Reshaping a minibinder against an SMI1/KNR4 family protein

A loop methionine, flanked by a glycine and an aspartate on one side and a strand on the other, marked the site on this target, an SMI1/KNR4 family protein from Sphingomonadales. The binder was a helical design of 68 residues.

Target sequence: MSIFIEEMLASFPTRNQPPEEIVKFFHWIDKQGLHHNFGSDDYKYADIDPDAADGMIGITPVNIQMAKLTTRSEDPIIYERFAEFCSTGGDGSRAALWLDDDGQQHIVHMGSGSGSTLIGIMVSNPIDFLRTLAIGYSELCWPSDFGKTPEEVFNDNYPDAADEPDEYVWPKPLAALQKWVATEFGVSIPKRADQILLPMADMDDVPTDPFHKWIMSLPE

Starting binder: MDFIDILPLERFDYIKKVDLTEEEKEEVAEEVYEDLVSQYPNIELNDDDINFALLIIYFRLKEKKRKR

The binder's third helix lay across the target's Met56, Tyr43 and Tyr45 and a glycine-rich loop around Gly90, while its tail reached toward the target's Tyr168. Every structure and outcome here was computed rather than measured. Each step made substitutions in the running best, initially the starting binder.

1. The first step changed phenylalanine 12 to tyrosine, isoleucine 56 to proline and phenylalanine 59 to leucine. Phe12 had rested on the target's Tyr43 and Tyr45, Ile56 had grazed its glycine-rich loop, and Phe59 had covered its Met56, Ser87, Gly89 and Gly90. After these substitutions, the binder was predicted to hold on more loosely than the running best. No reliable pose emerged. Proline within a helix was an obvious suspect, though it was not tested alone.

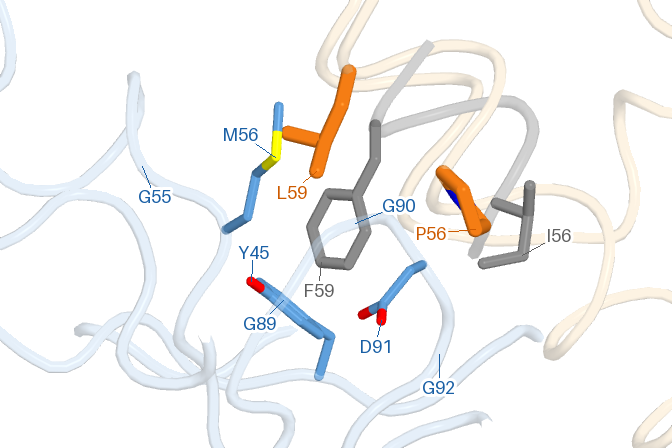
Phenylalanine 59 to leucine and isoleucine 56 to proline, overlaid on the earlier pose near the target's Met56 and Gly90, with old side chains gray, new ones orange and target residues blue. Each close-up shows one of several predicted models, with close polar atoms joined by dashes; the text follows the consensus of the predictions, so the two can differ.

2. Next came phenylalanine 12 to leucine, isoleucine 56 to proline and lysine 62 to asparagine. Besides the contacts just described, this involved Lys62, which had lain against the target's Asp54 and hydrogen-bonded to the backbone of Ala53 and Gly55. The variant was predicted to bind less avidly than the running best. Its placement was uncertain. Proline may again have distorted the helix, and asparagine lacks lysine's reach.

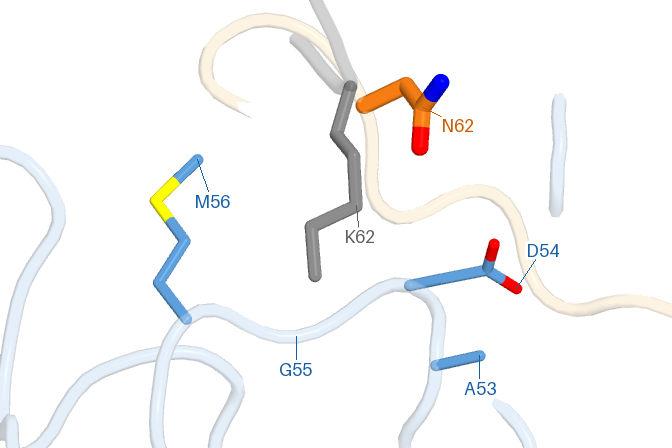
Lysine 62 to asparagine, overlaid on the earlier pose beside the target's Ala53, Asp54 and Gly55.

3. This step changed proline 8 to glycine, at a loop position with no persistent target contact. The variant was predicted to lose affinity, and could not be docked with confidence. Contacts did not explain this, although glycine may have loosened the loop leading to the binder's Phe12.

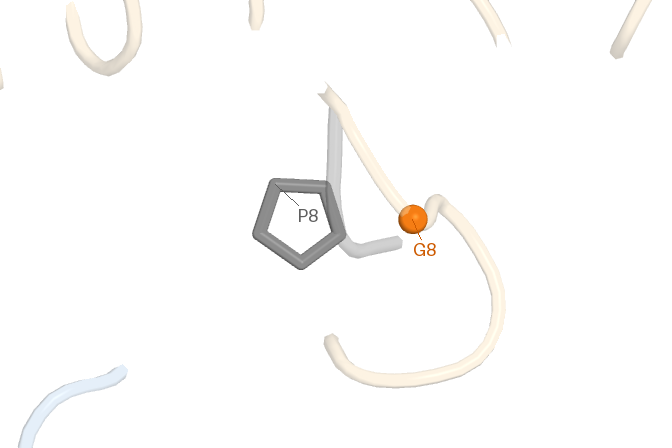
Proline 8 to glycine, with no target residue near enough to draw.

4. Arginine 66 was changed to glutamate. The arginine had packed against the target's Phe154 and Tyr158 and made hydrogen bonds to the backbone of Asp54 and Val169. With glutamate, the modelled hold on the target was looser than that of the running best, and no convincing pose formed. A shorter, negative side chain probably suited neither the aromatic rings nor the neighbouring aspartate.

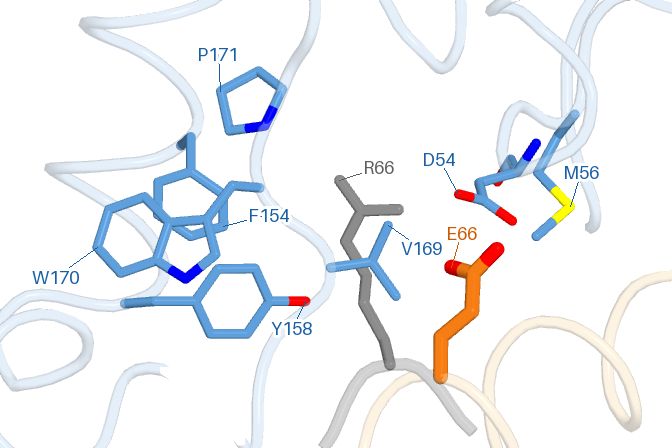
Arginine 66 to glutamate among the target's Asp54, Phe154, Tyr158 and Val169.

5. Glutamate 10 to tryptophan altered a loop residue that had made no lasting contact with the target. The variant was expected to bind less avidly than the running best. The complex was poorly defined, and no lost contact accounted for that.

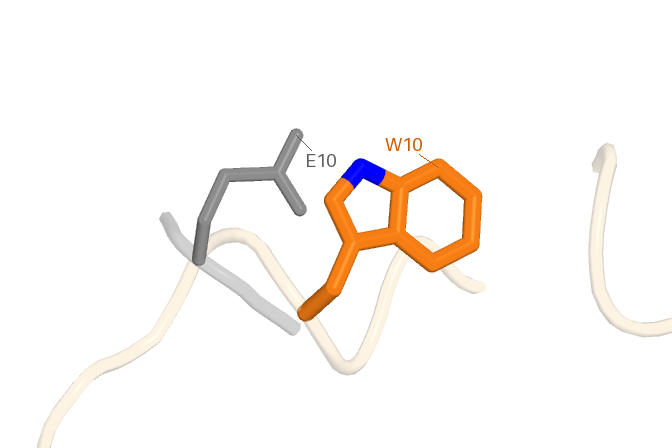
Glutamate 10 to tryptophan, with no target residue in drawing range.

6. This step combined asparagine 51 to arginine, phenylalanine 59 to serine and lysine 67 to isoleucine. Asn51 had touched the target's Tyr43, Phe59 its Met56 patch, and Lys67 had packed against and hydrogen-bonded to its Tyr168. The prediction was a loss of affinity, without a dependable pose. Serine would cover little of the methionine, and isoleucine offers no side-chain hydrogen bond, but the effects could not be separated.

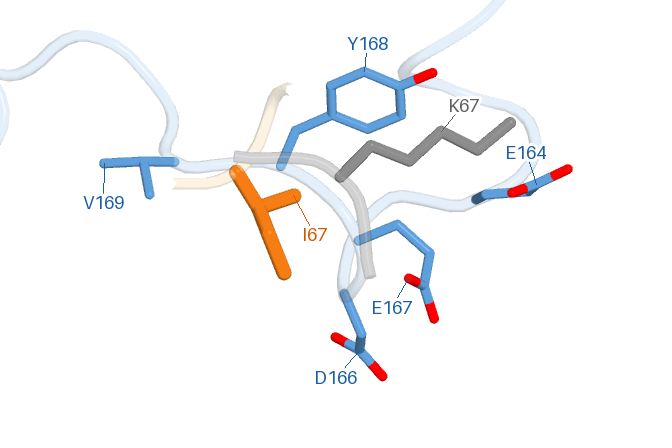
Lysine 67 to isoleucine near the target's Glu164, Glu167 and Tyr168.

7. Phenylalanine 59 to tyrosine came with arginine 66 to lysine and arginine 68 to tyrosine. Phe59 had covered the target's Met56, Arg66 had lain on its Phe154 and Tyr158, and Arg68 had paired backbones with its Glu167. Afterwards the binder was predicted to grip more loosely than the running best. With no trustworthy pose, the cause stayed open; even these conservative changes at 59 and 66 would add a hydroxyl and remove a flat guanidinium group.

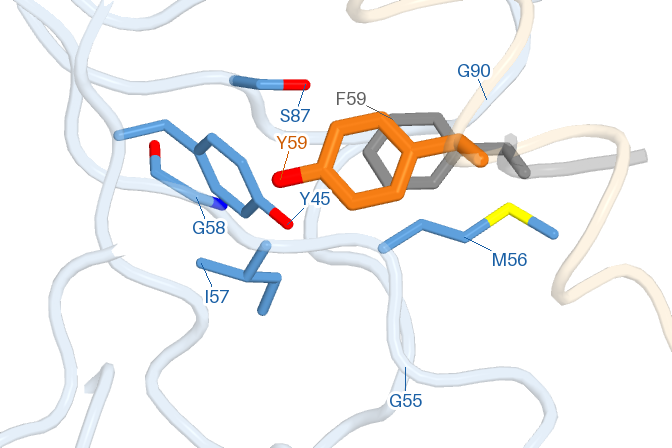
Phenylalanine 59 to tyrosine beside the target's Met56, Ser87 and Gly90.

8. Glutamate 63, which had leaned on the target's Met56, was changed to lysine. The variant was computed to bind less avidly than the running best and found no settled position. Although the target's Asp54 and Glu139 lay nearby, a positive charge alone was apparently insufficient.

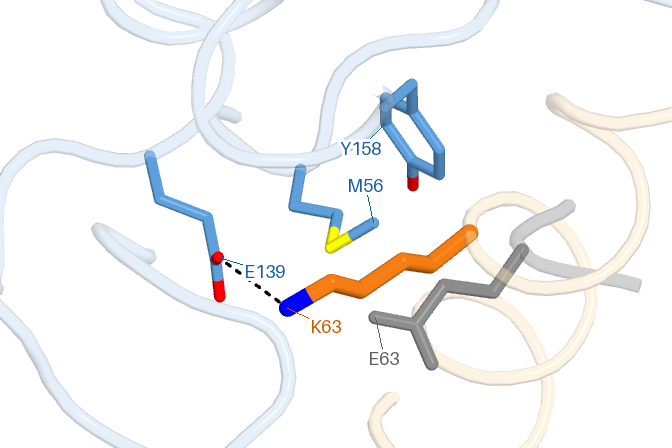
Glutamate 63 to lysine near the target's Met56, Glu139 and Tyr158.

9. This step changed aspartate 49 to isoleucine, isoleucine 56 to leucine and glutamate 63 to arginine. Asp49 had hydrogen-bonded to the target's Gln65, Ile56 had only brushed its glycine-rich loop, and Glu63 had touched its Met56. The variant was predicted to gain a great deal of affinity, and became the running best.

The pose shifted. Ile49 packed against the target's Gln65 and Met66, and Leu56 settled on its Gly90 and Gly92. Arg63 lay along the target's Met56 and formed salt bridges with Asp54 and Glu139. The binder's Gln39 now reached the target's Asp91, Ser112 and Ser114, while its Arg11, Asp13 and Tyr14 gave up hydrogen bonds. Better nonpolar packing and charge pairing plausibly worked together, but no single substitution could take the credit.

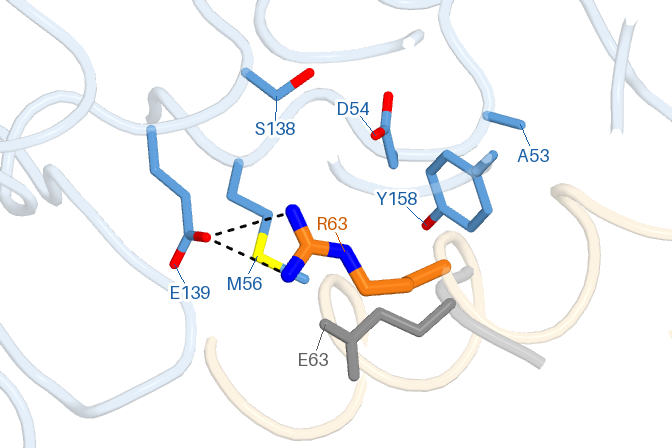
Glutamate 63 to arginine among the target's Asp54, Met56 and Glu139.

10. Leucine 55 to phenylalanine, tyrosine 58 to histidine and phenylalanine 59 to alanine followed. Leu55 had packed on the target's Tyr43 and Tyr45, Tyr58 had touched its Tyr45 and hydrogen-bonded to Asp47, and Phe59 now spanned its Gly55 to Gly58. After these changes, the predicted hold was far looser than that of the running best.

Phe55 spread onto the target's Gly58, Thr60 and Ser87, and His58 bonded to its Tyr43 instead of Asp47. Ala59 kept only the target's Met56, and the binder's Phe12 left both tyrosines. The added bulk at 55 seemingly did not make up for what was lost around it.

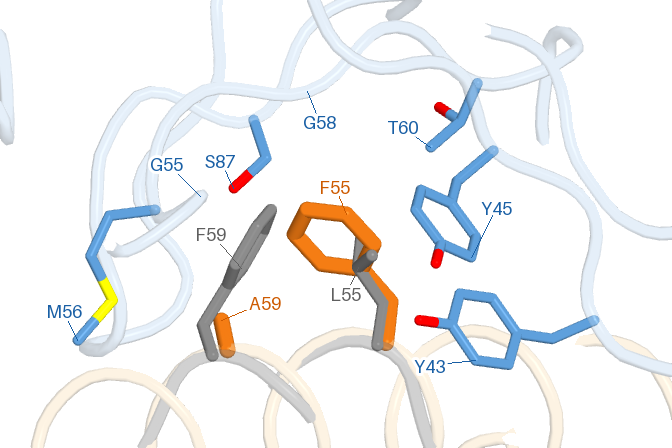
Leucine 55 to phenylalanine and phenylalanine 59 to alanine near the target's Tyr43, Tyr45 and Met56.

11. This step changed tyrosine 40 to serine, arginine 60 to alanine and arginine 66 to lysine. Tyr40 had covered the target's Met66 and Leu69, Arg60 had bonded to its Gly90 backbone, and Arg66 had nestled among its Ala53, Asp54, Phe154, Tyr158 and Val169. The variant was expected to bind much less avidly than the running best.

Ser40 scarcely reached the target's Leu69, Ala60 had no stable contact, and the binder's Gln39 lost the target's Asp91 and Ser112. Lys66 retained the aromatic contacts and made a salt bridge to the target's Asp54, so the two truncations may have mattered more.

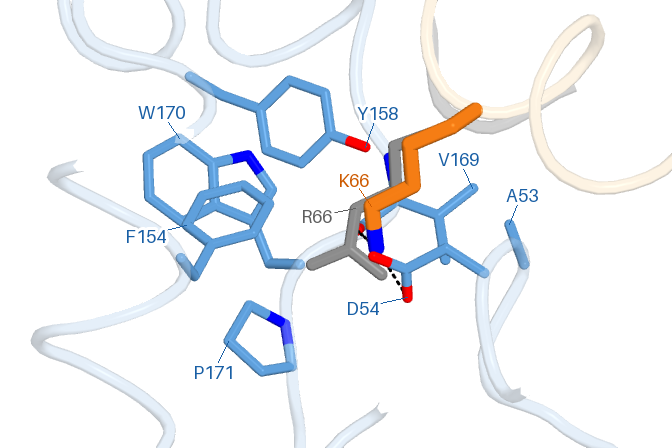
Arginine 66 to lysine among the target's Asp54, Phe154, Tyr158 and Val169.

12. Phenylalanine 12 to valine was joined by arginine 60 to leucine and arginine 63 to lysine. Phe12 had sat on the target's tyrosine pair, Arg60 had bonded to its Gly90, and Arg63 had bridged its Asp54 and Glu139. The computed affinity fell sharply.

Val12 moved to the target's Phe38, Leu60 made no consistent contact, and the binder's Leu56 slipped off the target's Gly90. Lys63 touched only the target's Met56. Together with step 8, this hinted that lysine could not stand in for arginine here.

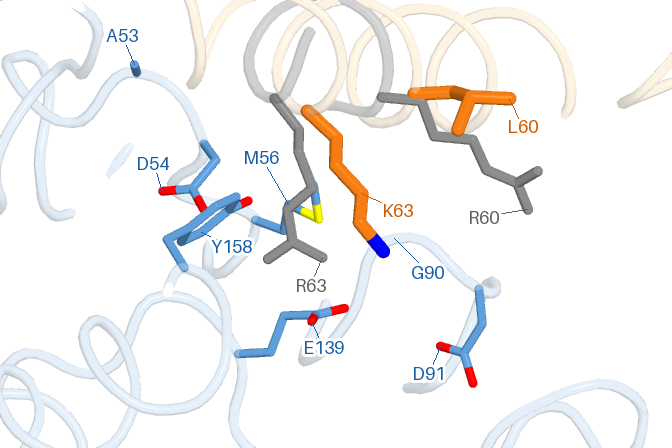
Arginine 63 to lysine and arginine 60 to leucine near the target's Asp54, Met56, Gly90 and Glu139.

13. Asparagine 46 was changed to threonine. The asparagine, in the loop before the third helix, had packed against and hydrogen-bonded to the target's Gln65. With threonine, the binder was predicted to hold on more tightly than the running best, which it replaced.

Thr46 hardly touched the target's Gln65. The binder's Asp35 gained packing on the target's Ser114, and its Gln39 on Gly113, though Gln39 lost its hydrogen bonds. The contacts gave no clear explanation; threonine may simply have suited the loop's shape.

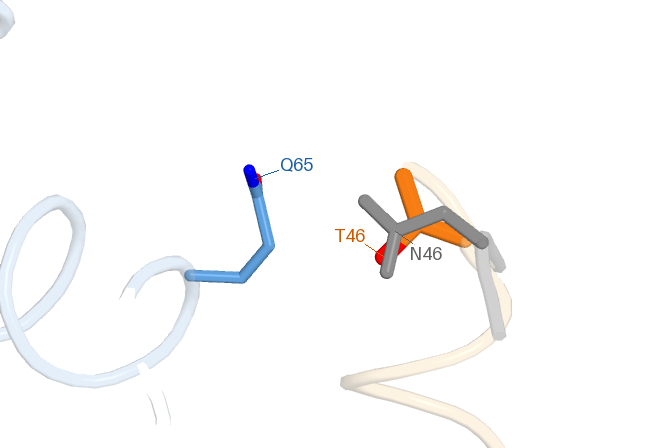
Asparagine 46 to threonine beside the target's Gln65.

14. This step changed threonine 46 to serine, asparagine 51 to tryptophan and leucine 56 to threonine. Thr46 had skimmed the target's Gln65, Asn51 had met its Tyr43, and Leu56 had lain on its Gly90 and Gly92. The variant was expected to bind far less avidly than the running best, and had no credible pose. Tryptophan may have crowded the tyrosine, and threonine would cover the glycines poorly.

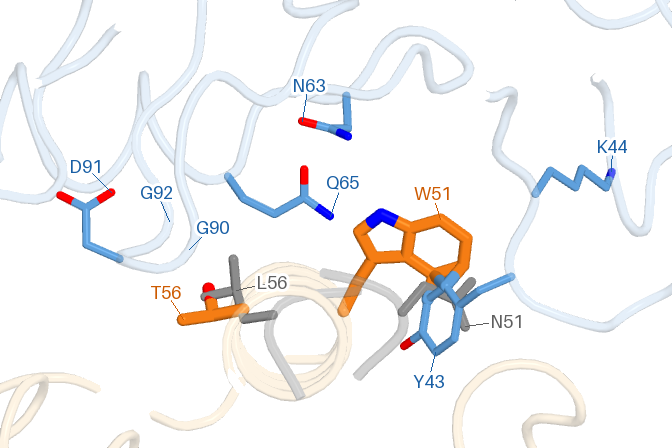
Leucine 56 to threonine and asparagine 51 to tryptophan near the target's Tyr43, Gly90 and Gly92.

15. Glutamine 39, which had packed against the target's Gly113 and Ser114, was changed to histidine. The variant was predicted to lose affinity. His39 touched the target's Ser112 and Gly113 instead, and the binder's Asp35 came away from Ser114. The stiffer ring probably fitted this small loop less well.

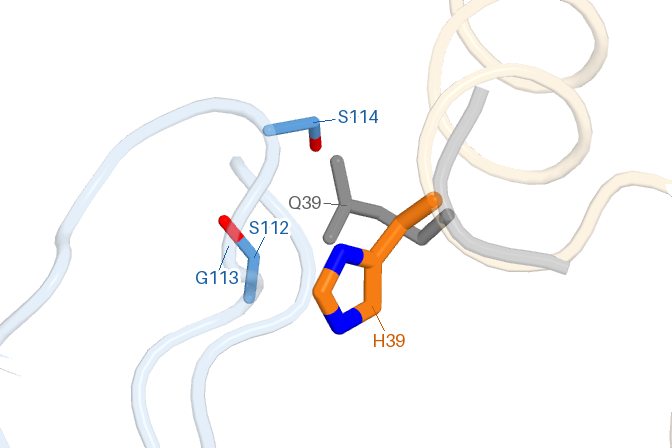
Glutamine 39 to histidine against the target's Ser112, Gly113 and Ser114.

16. Aspartate 35 to glutamate lengthened a side chain resting on the target's Ser114. Afterwards the modelled grip was about as tight as that of the running best, and the substitution was not kept. Glu35 made the same contact, suggesting room for either acid.

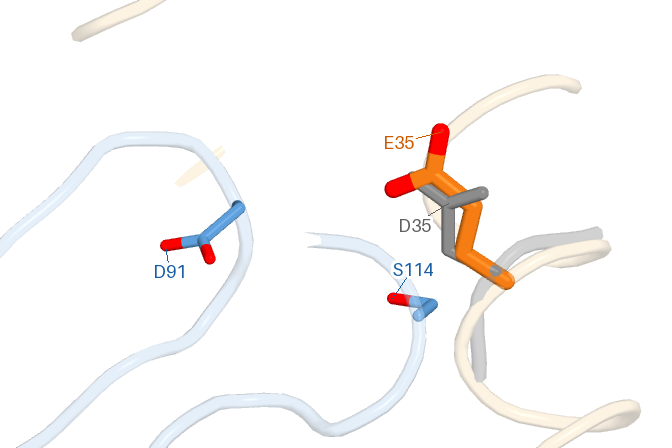
Aspartate 35 to glutamate near the target's Asp91 and Ser114.

17. This step changed serine 38 to aspartate, tyrosine 58 to phenylalanine and arginine 60 to glutamine. Ser38 had just reached the target's Ser114, Tyr58 had engaged its Tyr45 and Asp47, and Arg60 had bonded to its Gly90 backbone. The variant was predicted to bind much less avidly than the running best. No pose was reliable. Phenylalanine lacks the hydroxyl for the aspartate, and the other two substitutions made the binder more negative toward an acidic target; either could have contributed.

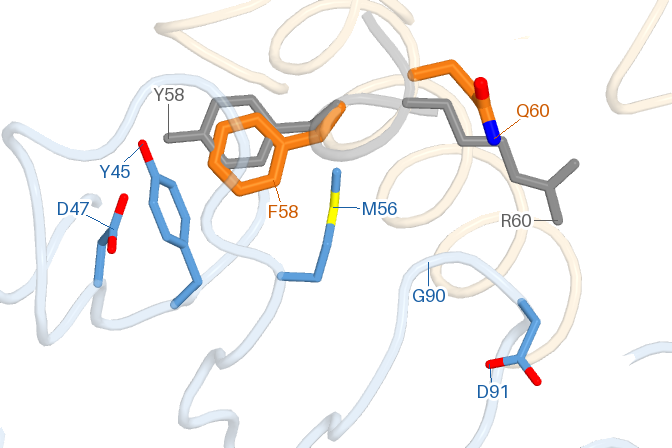
Tyrosine 58 to phenylalanine and arginine 60 to glutamine near the target's Tyr45, Asp47 and Gly90.

18. Glutamine 39 to glutamate came with asparagine 42 to aspartate and phenylalanine 52 to glutamate. Gln39 had touched the target's Gly113 and Ser114, Asn42 had no regular partner, and Phe52 had packed against the target's Met66, Gly92 and Arg94. A large loss of affinity was predicted, with no well-defined complex. Burying a carboxylate in place of the ring, near the target's Glu84, was a plausible cause, though it was not isolated.

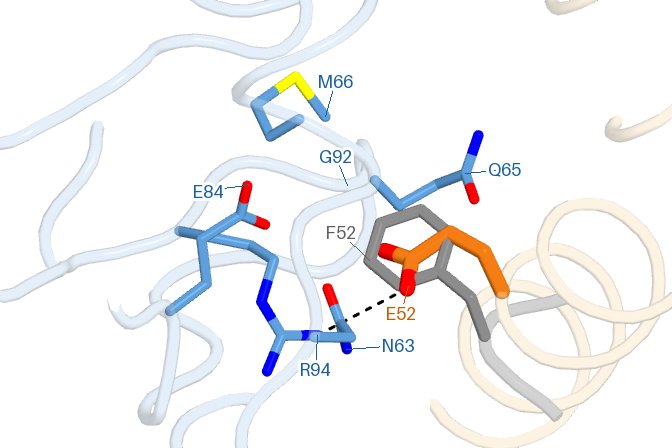
Phenylalanine 52 to glutamate among the target's Met66, Glu84, Gly92 and Arg94.

The best design overall came from step 13. It carried asparagine 46 to threonine, aspartate 49 to isoleucine, isoleucine 56 to leucine and glutamate 63 to arginine. Its interface was modelled with confidence, and it was predicted to bind far better than the starting binder.

Final binder: MDFIDILPLERFDYIKKVDLTEEEKEEVAEEVYEDLVSQYPNIELTDDIINFALLLIYFRLKRKKRKR

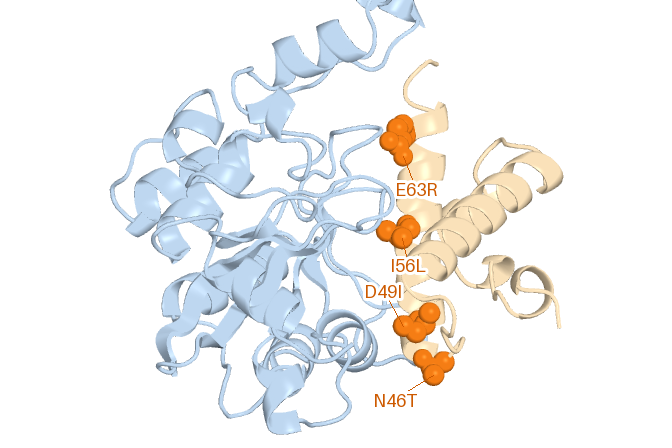
The final complex, with the target pale blue, the binder pale orange and side chains that differ from the start as orange spheres.

The predictions favored a largely nonpolar face on the binder's third helix. Ile49 and Phe52 covered the target's Met66, Leu56 lay on its glycine-rich loop, and Phe59 covered its Met56. The binder's Leu55 and Phe12 shared the target's Tyr43 and Tyr45, and its Tyr58 offered a hydroxyl to the target's Asp47.

Around that face, the models favored long basic side chains: Arg60 for the target's Gly90 backbone, Lys62 for its Asp47, Arg66 for its Asp54 and the rings of Phe154 and Tyr158, and Lys67 for its Glu164. The binder's Arg63 belonged here too, although in the final model it kept only its packing on the target's Met56. At the edges, single substitutions supported threonine at binder position 46, glutamine at 39 and either acid at 35.

The predictions argued against glutamate at 66, lysine at 63, histidine at 39, glycine at 8 and tryptophan at 10. Less directly, since these came in combinations, they also argued against proline in the third helix, small or charged replacements for the interface aromatics, and removing Arg60.